Design review of a minibinder against a bacterial cupin

The target is a bacterial cupin type-2 domain-containing protein.

Target sequence: MNLLHPLPLARHEESFTDILARPGLRIERIVSHGQVTPPDAPYDQSHEEWVLLLAGAARLWLEDHGEVALEPGDSLLIPAHVRHRVIYTQADPPTIWLAVHLEG

Starting binder sequence: NSEDEEEKEEYERVKAEFIKDVKELKEDESLSFEEKLEKGREIVKKYYKRGISAKGMFRFFDSQGLIPPDKKEEIREMFEEVAREAESQ

Predicted complex (target, then binder):
């Protein structure tokens, strides 16, 4: 399976595709077209999430670290219970992420 | 093109309404778990009909701490089921 092609046609929302799902573990591809986390609703998850940027560009804010810029090949571990926002995603060409959720 | 921009603007308005409704549900401490679950179903049905995917809605609910860790799969499936029901109406 190629994660960079094909991509969903819709560009007005992020797309989420399950790659693997098991008890305690979920791996998904995310495609963003400029979408960001609302500033008044930061993410605050009870589980760890590891992300890898495959294409495009992104910036995140994490409350325990500040702003982090990602380019293709960069990864980031987002700890459980750390508030965070995606504050920028490249729209064209789109941003493609692999996200690993450690829910166990 | 300008049609894509209009669709994006409309979606962003709908998404903002969805976010507001979820935050109100999150902050309402007068509700039992069962009451929040029922209101969550109503939110999913309402916004699925207005173009927000079930996966996107589940991810947002989860990001806001509204999904109990031990019920994630059960509630993820419930969101998909509510969406399918809304589609047939």
């Amino acid at each position: 399976m190629n994660l960079l092609h094909p991509l969903p046609l819709a560009r007005h929302e992020e797309s989420f595709t399950d790659i693997l799902a098991r008890p305690g573990l979920r791996i998904e591809r995310i495609v963003s077209h400029g979408q960001v986390t609302p500033p008044d609703a930061p993410y605050d998850q009870s589980h760890e999430e590891w992300v890898l940027l495959l294409a495009g560009a992104a910036r995140l804010w994490l409350e325990d670290h500040g702003e982090v810029a990602l380019e293709p090949g960069d990864s980031l571990l987002i700890p459980a219970h750390v508030r965070h926002r995606v504050i920028y995603t490249q729209a064209d060409p789109p941003t493609i992420w692999l996200a690993v959720h450690l829910e166990g | 093109n300008s049609e894509d921009e209009e669709e994006k603007e409309e979606y962003e308005r709908v998404k903002a309404e969805f976010i507001k409704d979820v935050k109100e549900l999150k902050e309402d401490e007068s509700l039992s778990f069962e009451e929040k679950l029922e209101k969550g179903r109503e939110i999913v049905k309402k916004y699925y009909k207005r173009g927000i995917s079930a996966k996107g809605m589940f991810r947002f609910f989860d990001s806001q701490g509204l999904i109990p860790p031990d019920k994630k799969e059960e509630i993820r499936e419930m969101f998909e089921e509510v969406a399918r029901e809304a589609e047939s109406q």

All structures and effects described here are computed predictions, and none has been confirmed by experiment.

In step 1, when Y11Q and K23W are introduced into the starting binder, predicted binding declines sharply. Both sit on helix 1, where Y11 rests against target H12 and E13 and hydrogen-bonds to the latter, while K23 engages both the charge and the backbone of target D40. The variant gives up an aromatic ring and a positive charge and cannot be placed reliably on the target. Either loss could be responsible.

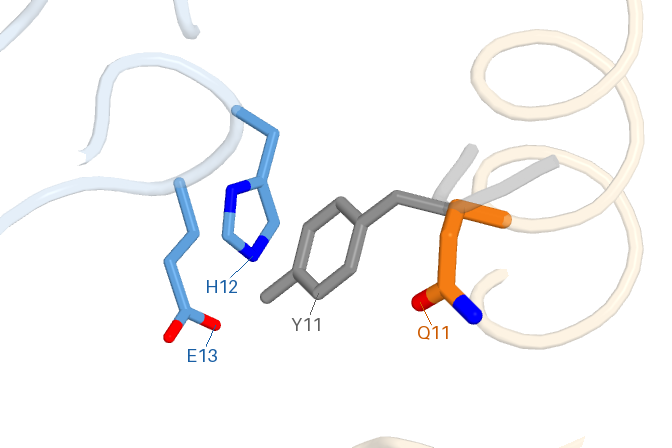
Y11Q beside target H12 and E13, with the old side chain in gray, the new one in orange and target residues in blue. Only one of the repeated predictions is pictured each time, with dashes for its possible hydrogen bonds; some don't hold up in repeat predictions, and the text doesn't count them.

In step 2, S63V with E73Q is predicted to hinder binding. S63 on helix 3 touches target Y43 and forms a backbone hydrogen bond with target D44, and E73 on helix 4 makes a salt bridge to target R26. Branched valine may crowd the backbone contact, and glutamine cancels the charge, but there is no dependable model of the complex to check either idea.

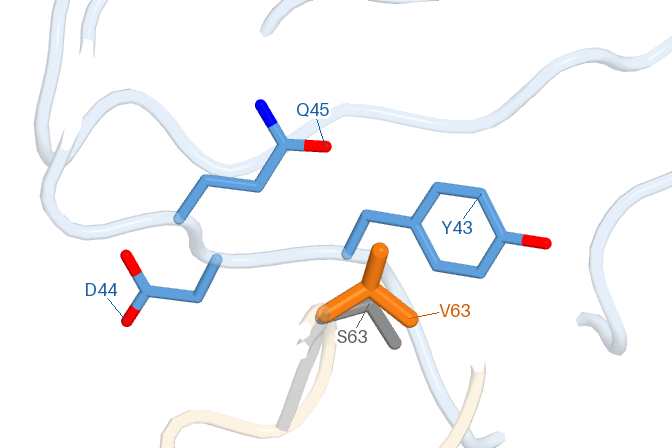
S63V near target Y43, D44 and Q45.

The I52L mutation of step 3 spares predicted affinity for the target. This loop residue only grazes target E13 with either side chain, so little changes locally. Binder K72 gains contact with target E103 to no evident benefit, and the starting design remains the current lead.

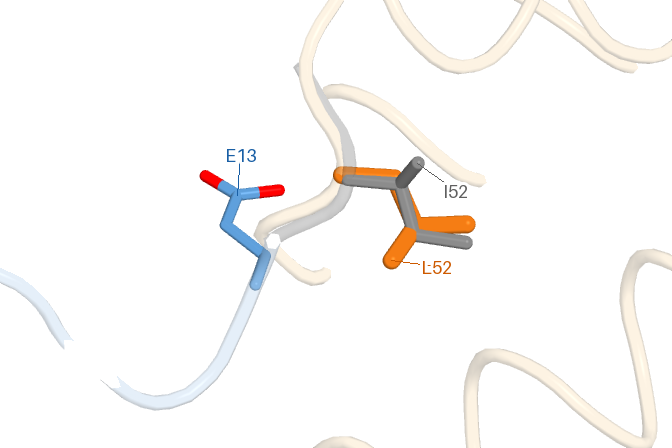
I52L beside target E13.

With I19V, K55Q and R59P applied in step 4, binding is expected to be greatly reduced. I19 on helix 1 lies against target P38. On helix 3, K55 and R59 both lean on target F16, with K55 pairing with target D18 and R59 reaching target E28, E49 and H101. The variant finds no convincing placement, plausibly because it removes positive charges facing acidic residues and puts a proline inside a helix.

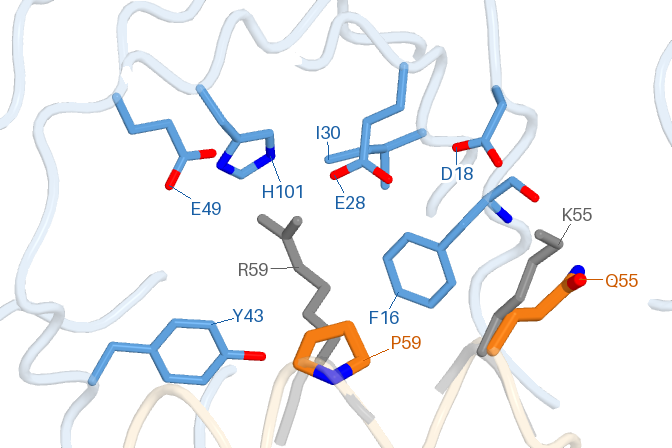
R59P and K55Q, overlaid on the earlier design's pose, near target F16, D18, E28 and E49.

The E12L, R59L and G65H variant of step 5 is predicted to bind far less avidly than the current lead. Binder E12 and G65 only brush target H12 and D44, respectively. Suspicion therefore falls on R59L, since leucine cannot reproduce arginine's polar contacts, although the mutations are not separated and the variant's position on the target is uncertain.

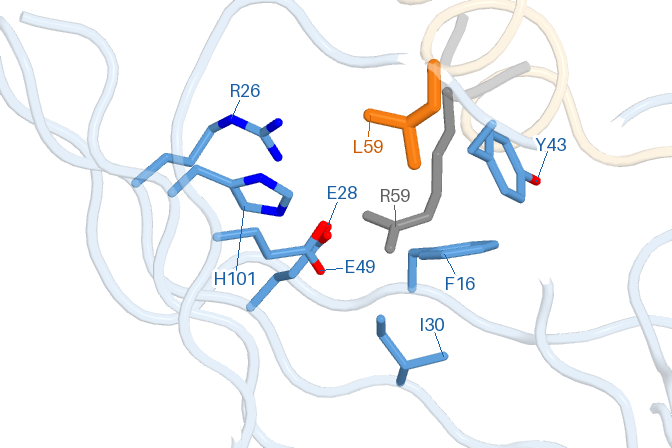
R59L among target F16, E28, E49 and H101.

When R76Y is introduced alone in step 6, modelled binding declines. R76 on helix 4 lies against target R26, an apparently awkward meeting of positive charges. Tyrosine removes that repulsion, yet the complex no longer has a well-defined arrangement. The arginine may suit the wider neighbourhood, which includes the acidic target residues D18 and E103.

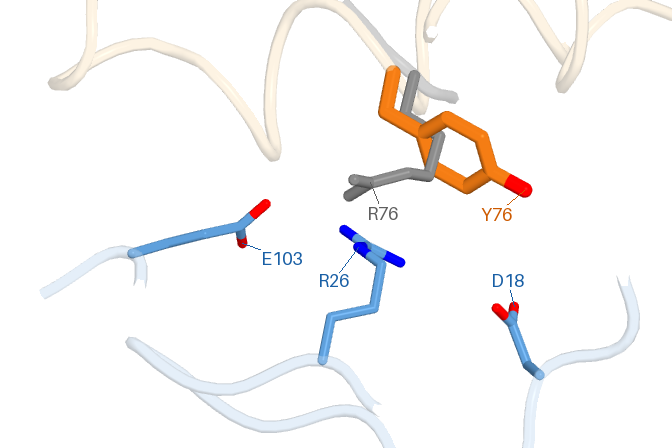
R76Y near target D18, R26 and E103.

For this binder, R59Q with R76K in step 7 severely hinders predicted binding. Lysine keeps the charge at position 76 with less reach, while glutamine cannot form the salt bridges that R59 makes to target E28 and E49. No trustworthy pose emerges to distinguish their effects, and the starting design is still the current lead.

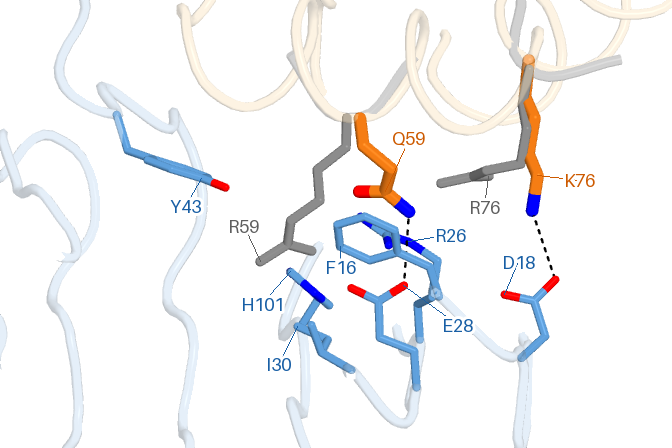
R59Q and R76K with target F16, D18, R26 and E28.

The G56N mutation of step 8 greatly boosts predicted affinity. Glycine at this helix 3 position scarcely reaches target F16. Asparagine lies against target E13 and hydrogen-bonds both to it and to the backbone of target E14, and nearby binder S53 gains a hydrogen bond to the same glutamate. A short amide, able to donate and accept hydrogen bonds, seems well matched to this polar gap. G56N is carried forward.

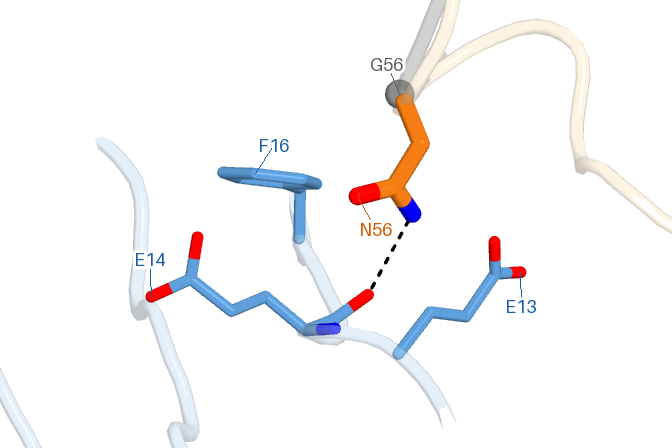
G56N beside target E13, E14 and F16.

With S53Q applied to the new lead in step 9, computed binding is much reduced. The loop serine holds target E13 through both its backbone and its hydroxyl, whereas glutamine hardly touches it. Binder N56 also shifts its packing from target E13 to target F16. The longer side chain probably cannot fit the compact network around the glutamate.

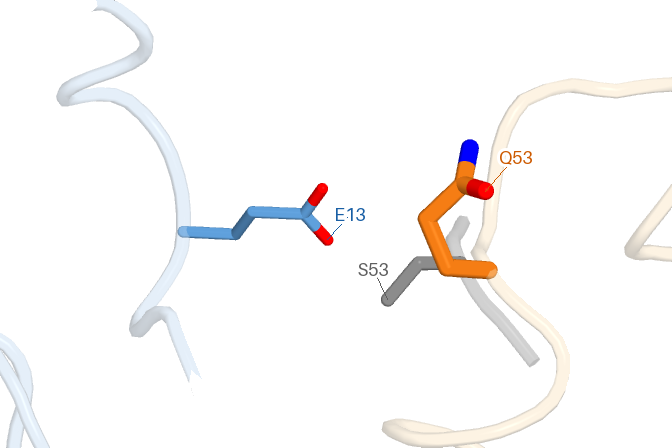
S53Q beside target E13.

The I19V and S63G variant of step 10 is expected to bind more avidly than the current lead. Valine preserves the contact with target P38. Glycine gives up serine's contact with target Y43 but keeps the backbone hydrogen bond to target D44, and binder F60 now settles against target P38 and Y43. Smaller neighbours may let its ring approach more closely. Both mutations are kept, and neither can be credited alone.

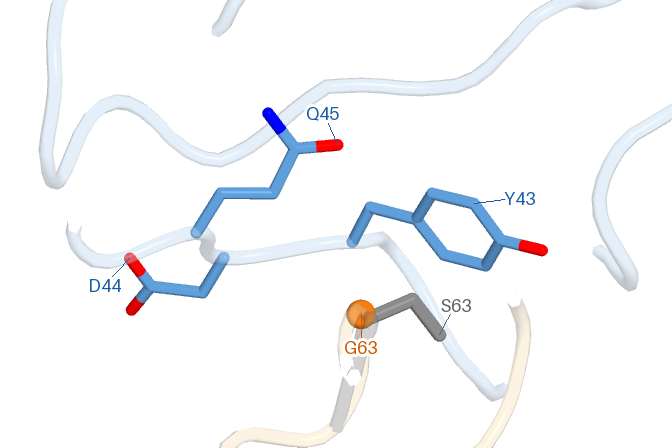
S63G near target Y43, D44 and Q45.

When K15L and R59A enter the current lead in step 11, predicted binding declines. Position 15 on helix 1 loses its faint contact with target V36 and P38. A59 still touches target F16 but has no salt bridge to target E28. Charge pairs also rearrange elsewhere, with target R26 exchanging binder E73 for binder D62, so the cost may extend beyond the mutated sites.

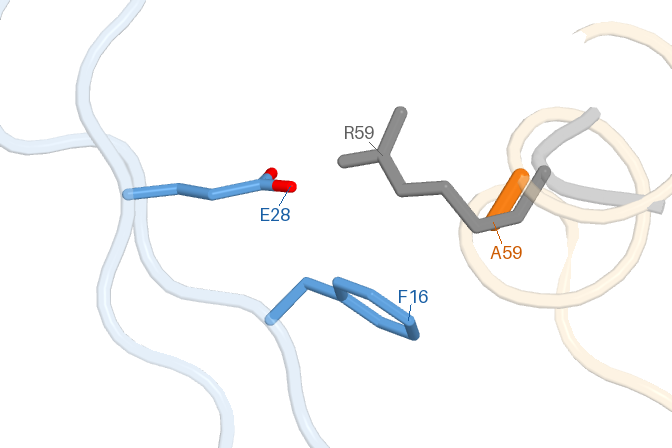
R59A beside target F16 and E28.

In step 12, the combination of D4E, V19R and G51A is predicted to hinder binding badly. Position 4 makes no lasting target contact either way, and A51 adds a backbone hydrogen bond to target H12. R19 still meets target P38, but binder F60 loses that proline and binder K23 loses the backbone of target D40. A long, charged residue at position 19 may disturb this closely fitted patch.

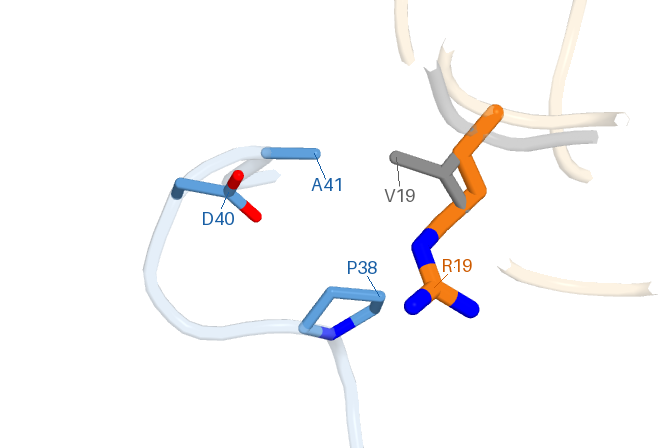
V19R near target P38, D40 and A41.

The D4P, Y11W and K55G mutations of step 13 compromise modelled affinity. Tryptophan stays against target H12 and bonds to its backbone, but abandons tyrosine's contacts with target E13. G55 no longer reaches target F16 and may also loosen helix 3, while P4 stays clear of the target. The losses at positions 11 and 55 are both plausible causes.

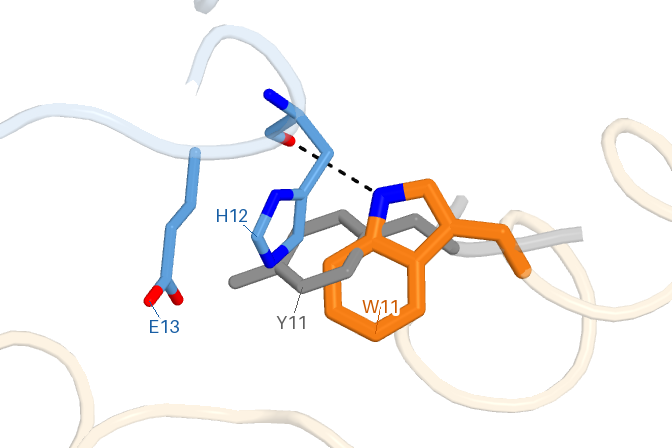
Y11W beside target H12 and E13.

With D62S and R76P applied in step 14, binding is predicted to be reduced. Position 62 on helix 3 only skims the target around H47 before and after. Proline removes the contact between position 76 and target R26, and binder E73 loses its salt bridge to that arginine too, which suggests that helix 4 is disturbed.

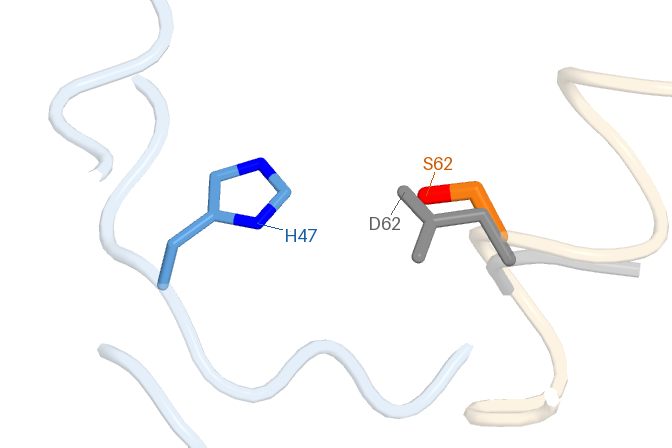
D62S near target H47.

The F60W and Q64K variant of step 15 is expected to bind much less avidly than the current lead. On helix 3, tryptophan covers the same target residues as phenylalanine: P38, A41 and Y43. Lysine keeps glutamine's hydrogen bond to the target backbone at P42 but drops the one at A41, and binder K23 lets go of the backbone of target D40. The larger ring, the missing amide or both may spoil the fit to this loop.

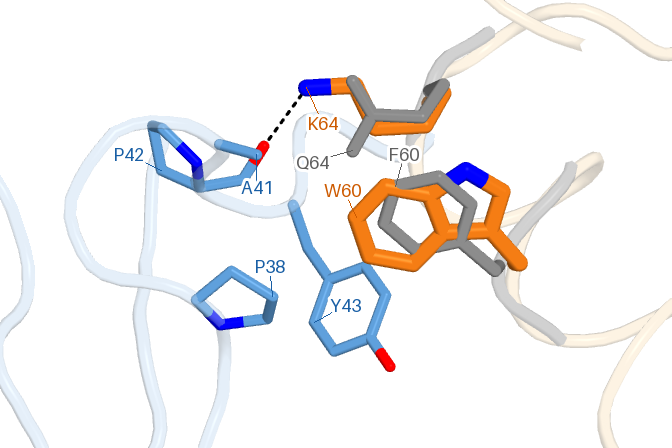
F60W and Q64K with target P38, A41, P42 and Y43.

When K15Y, G65I and D70E are introduced in step 16, predicted binding improves. Their own contacts explain little: Y15 grazes target P38, I65 has no persistent partner, and E70 just reaches target E103. However, binder L66 now rests on target S46, the backbone of binder I67 bonds to that serine, and binder K55 pairs with target D18. Replacing the glycine may reshape the loop after helix 3. All three mutations are carried forward, even though binder R59 and K72 lose their salt bridges to target E28 and E103, respectively.

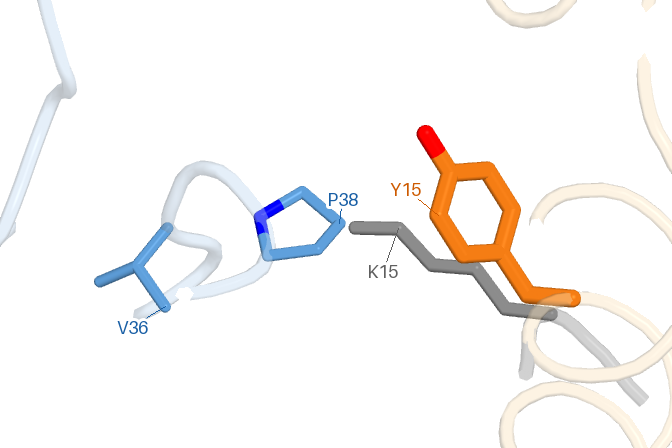
K15Y near target V36 and P38.

In step 17, L66H with R76K strongly hinders computed binding. Histidine trades leucine's packing against target S46 for a hydrogen bond, while binder I67 and P69 lose their hold on that serine. K76 pairs with target D18 where arginine paired with target E103, and binder K55 loses its own bridge to that aspartate. The new polar contacts appear to displace more useful ones.

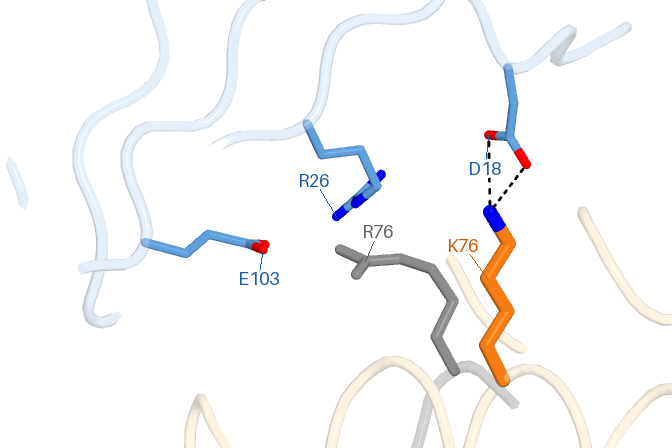
R76K among target D18, R26 and E103.

The N56R and G63S mutations of step 18 severely compromise predicted affinity. Arginine still touches target E13 but lacks asparagine's hydrogen bonds to it and to the backbone of target E14, so opposite charge alone seems a poor substitute for fit. S63 meets target Y43 and D44 without the backbone bond, and binder V19 and F60 both slip off target P38. Serine allowed that bond in earlier designs, which points tentatively to the arginine.

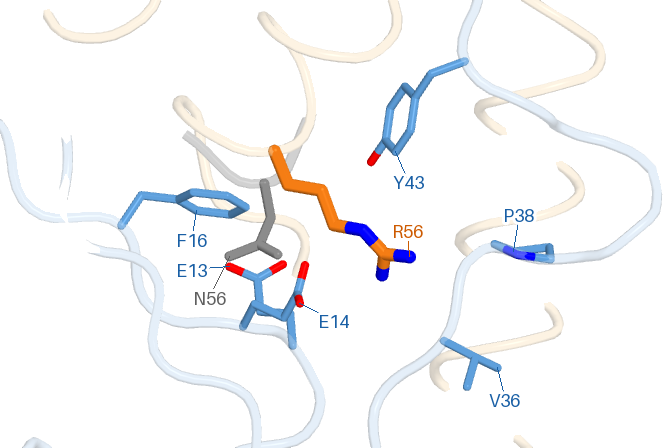
N56R near target E13, E14, F16 and P38.

The best design overall is the lead from step 16. It carries K15Y, I19V, G56N, S63G, G65I and D70E, has a confidently modelled interface, and is predicted to bind far better than the start.

Final binder sequence: NSEDEEEKEEYERVYAEFVKDVKELKEDESLSFEEKLEKGREIVKKYYKRGISAKNMFRFFDGQILIPPEKKEEIREMFEEVAREAESQ

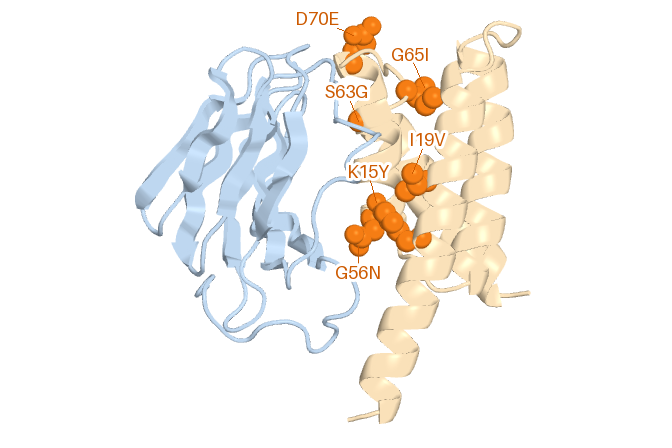
The final complex, with the target in pale blue, the binder in pale orange and side chains that differ from the start as orange spheres.

The predictions favor a binder that meets target E13 and E14 with short hydrogen-bonding side chains. N56 and S53 have the clearest support, since each is tested alone, and Y11 holds the same glutamate. Along the target loop from P38 to D44, the favored arrangement is aromatic F60 with small neighbours V19 and G63, together with the positive charge of K23 and the amide of Q64. These preferences come from combined mutations and are less certain individually.

Over target F16, the predictions favor the long, basic K55 and R59. Every variant replacing R59 fares worse, though always alongside other mutations, and its salt bridge to target E28 appears dispensable. Farther along the binder, hydrophobic L66, the I67 backbone, P69 and K72 gather around target S46, while acidic E73 and basic R76 pair with target R26 and E103, respectively. The models argue against longer side chains at binder positions 53 and 56, a bulky charged residue at 19, prolines at 59 or 76, and replacing R76 merely because a like charge sits nearby.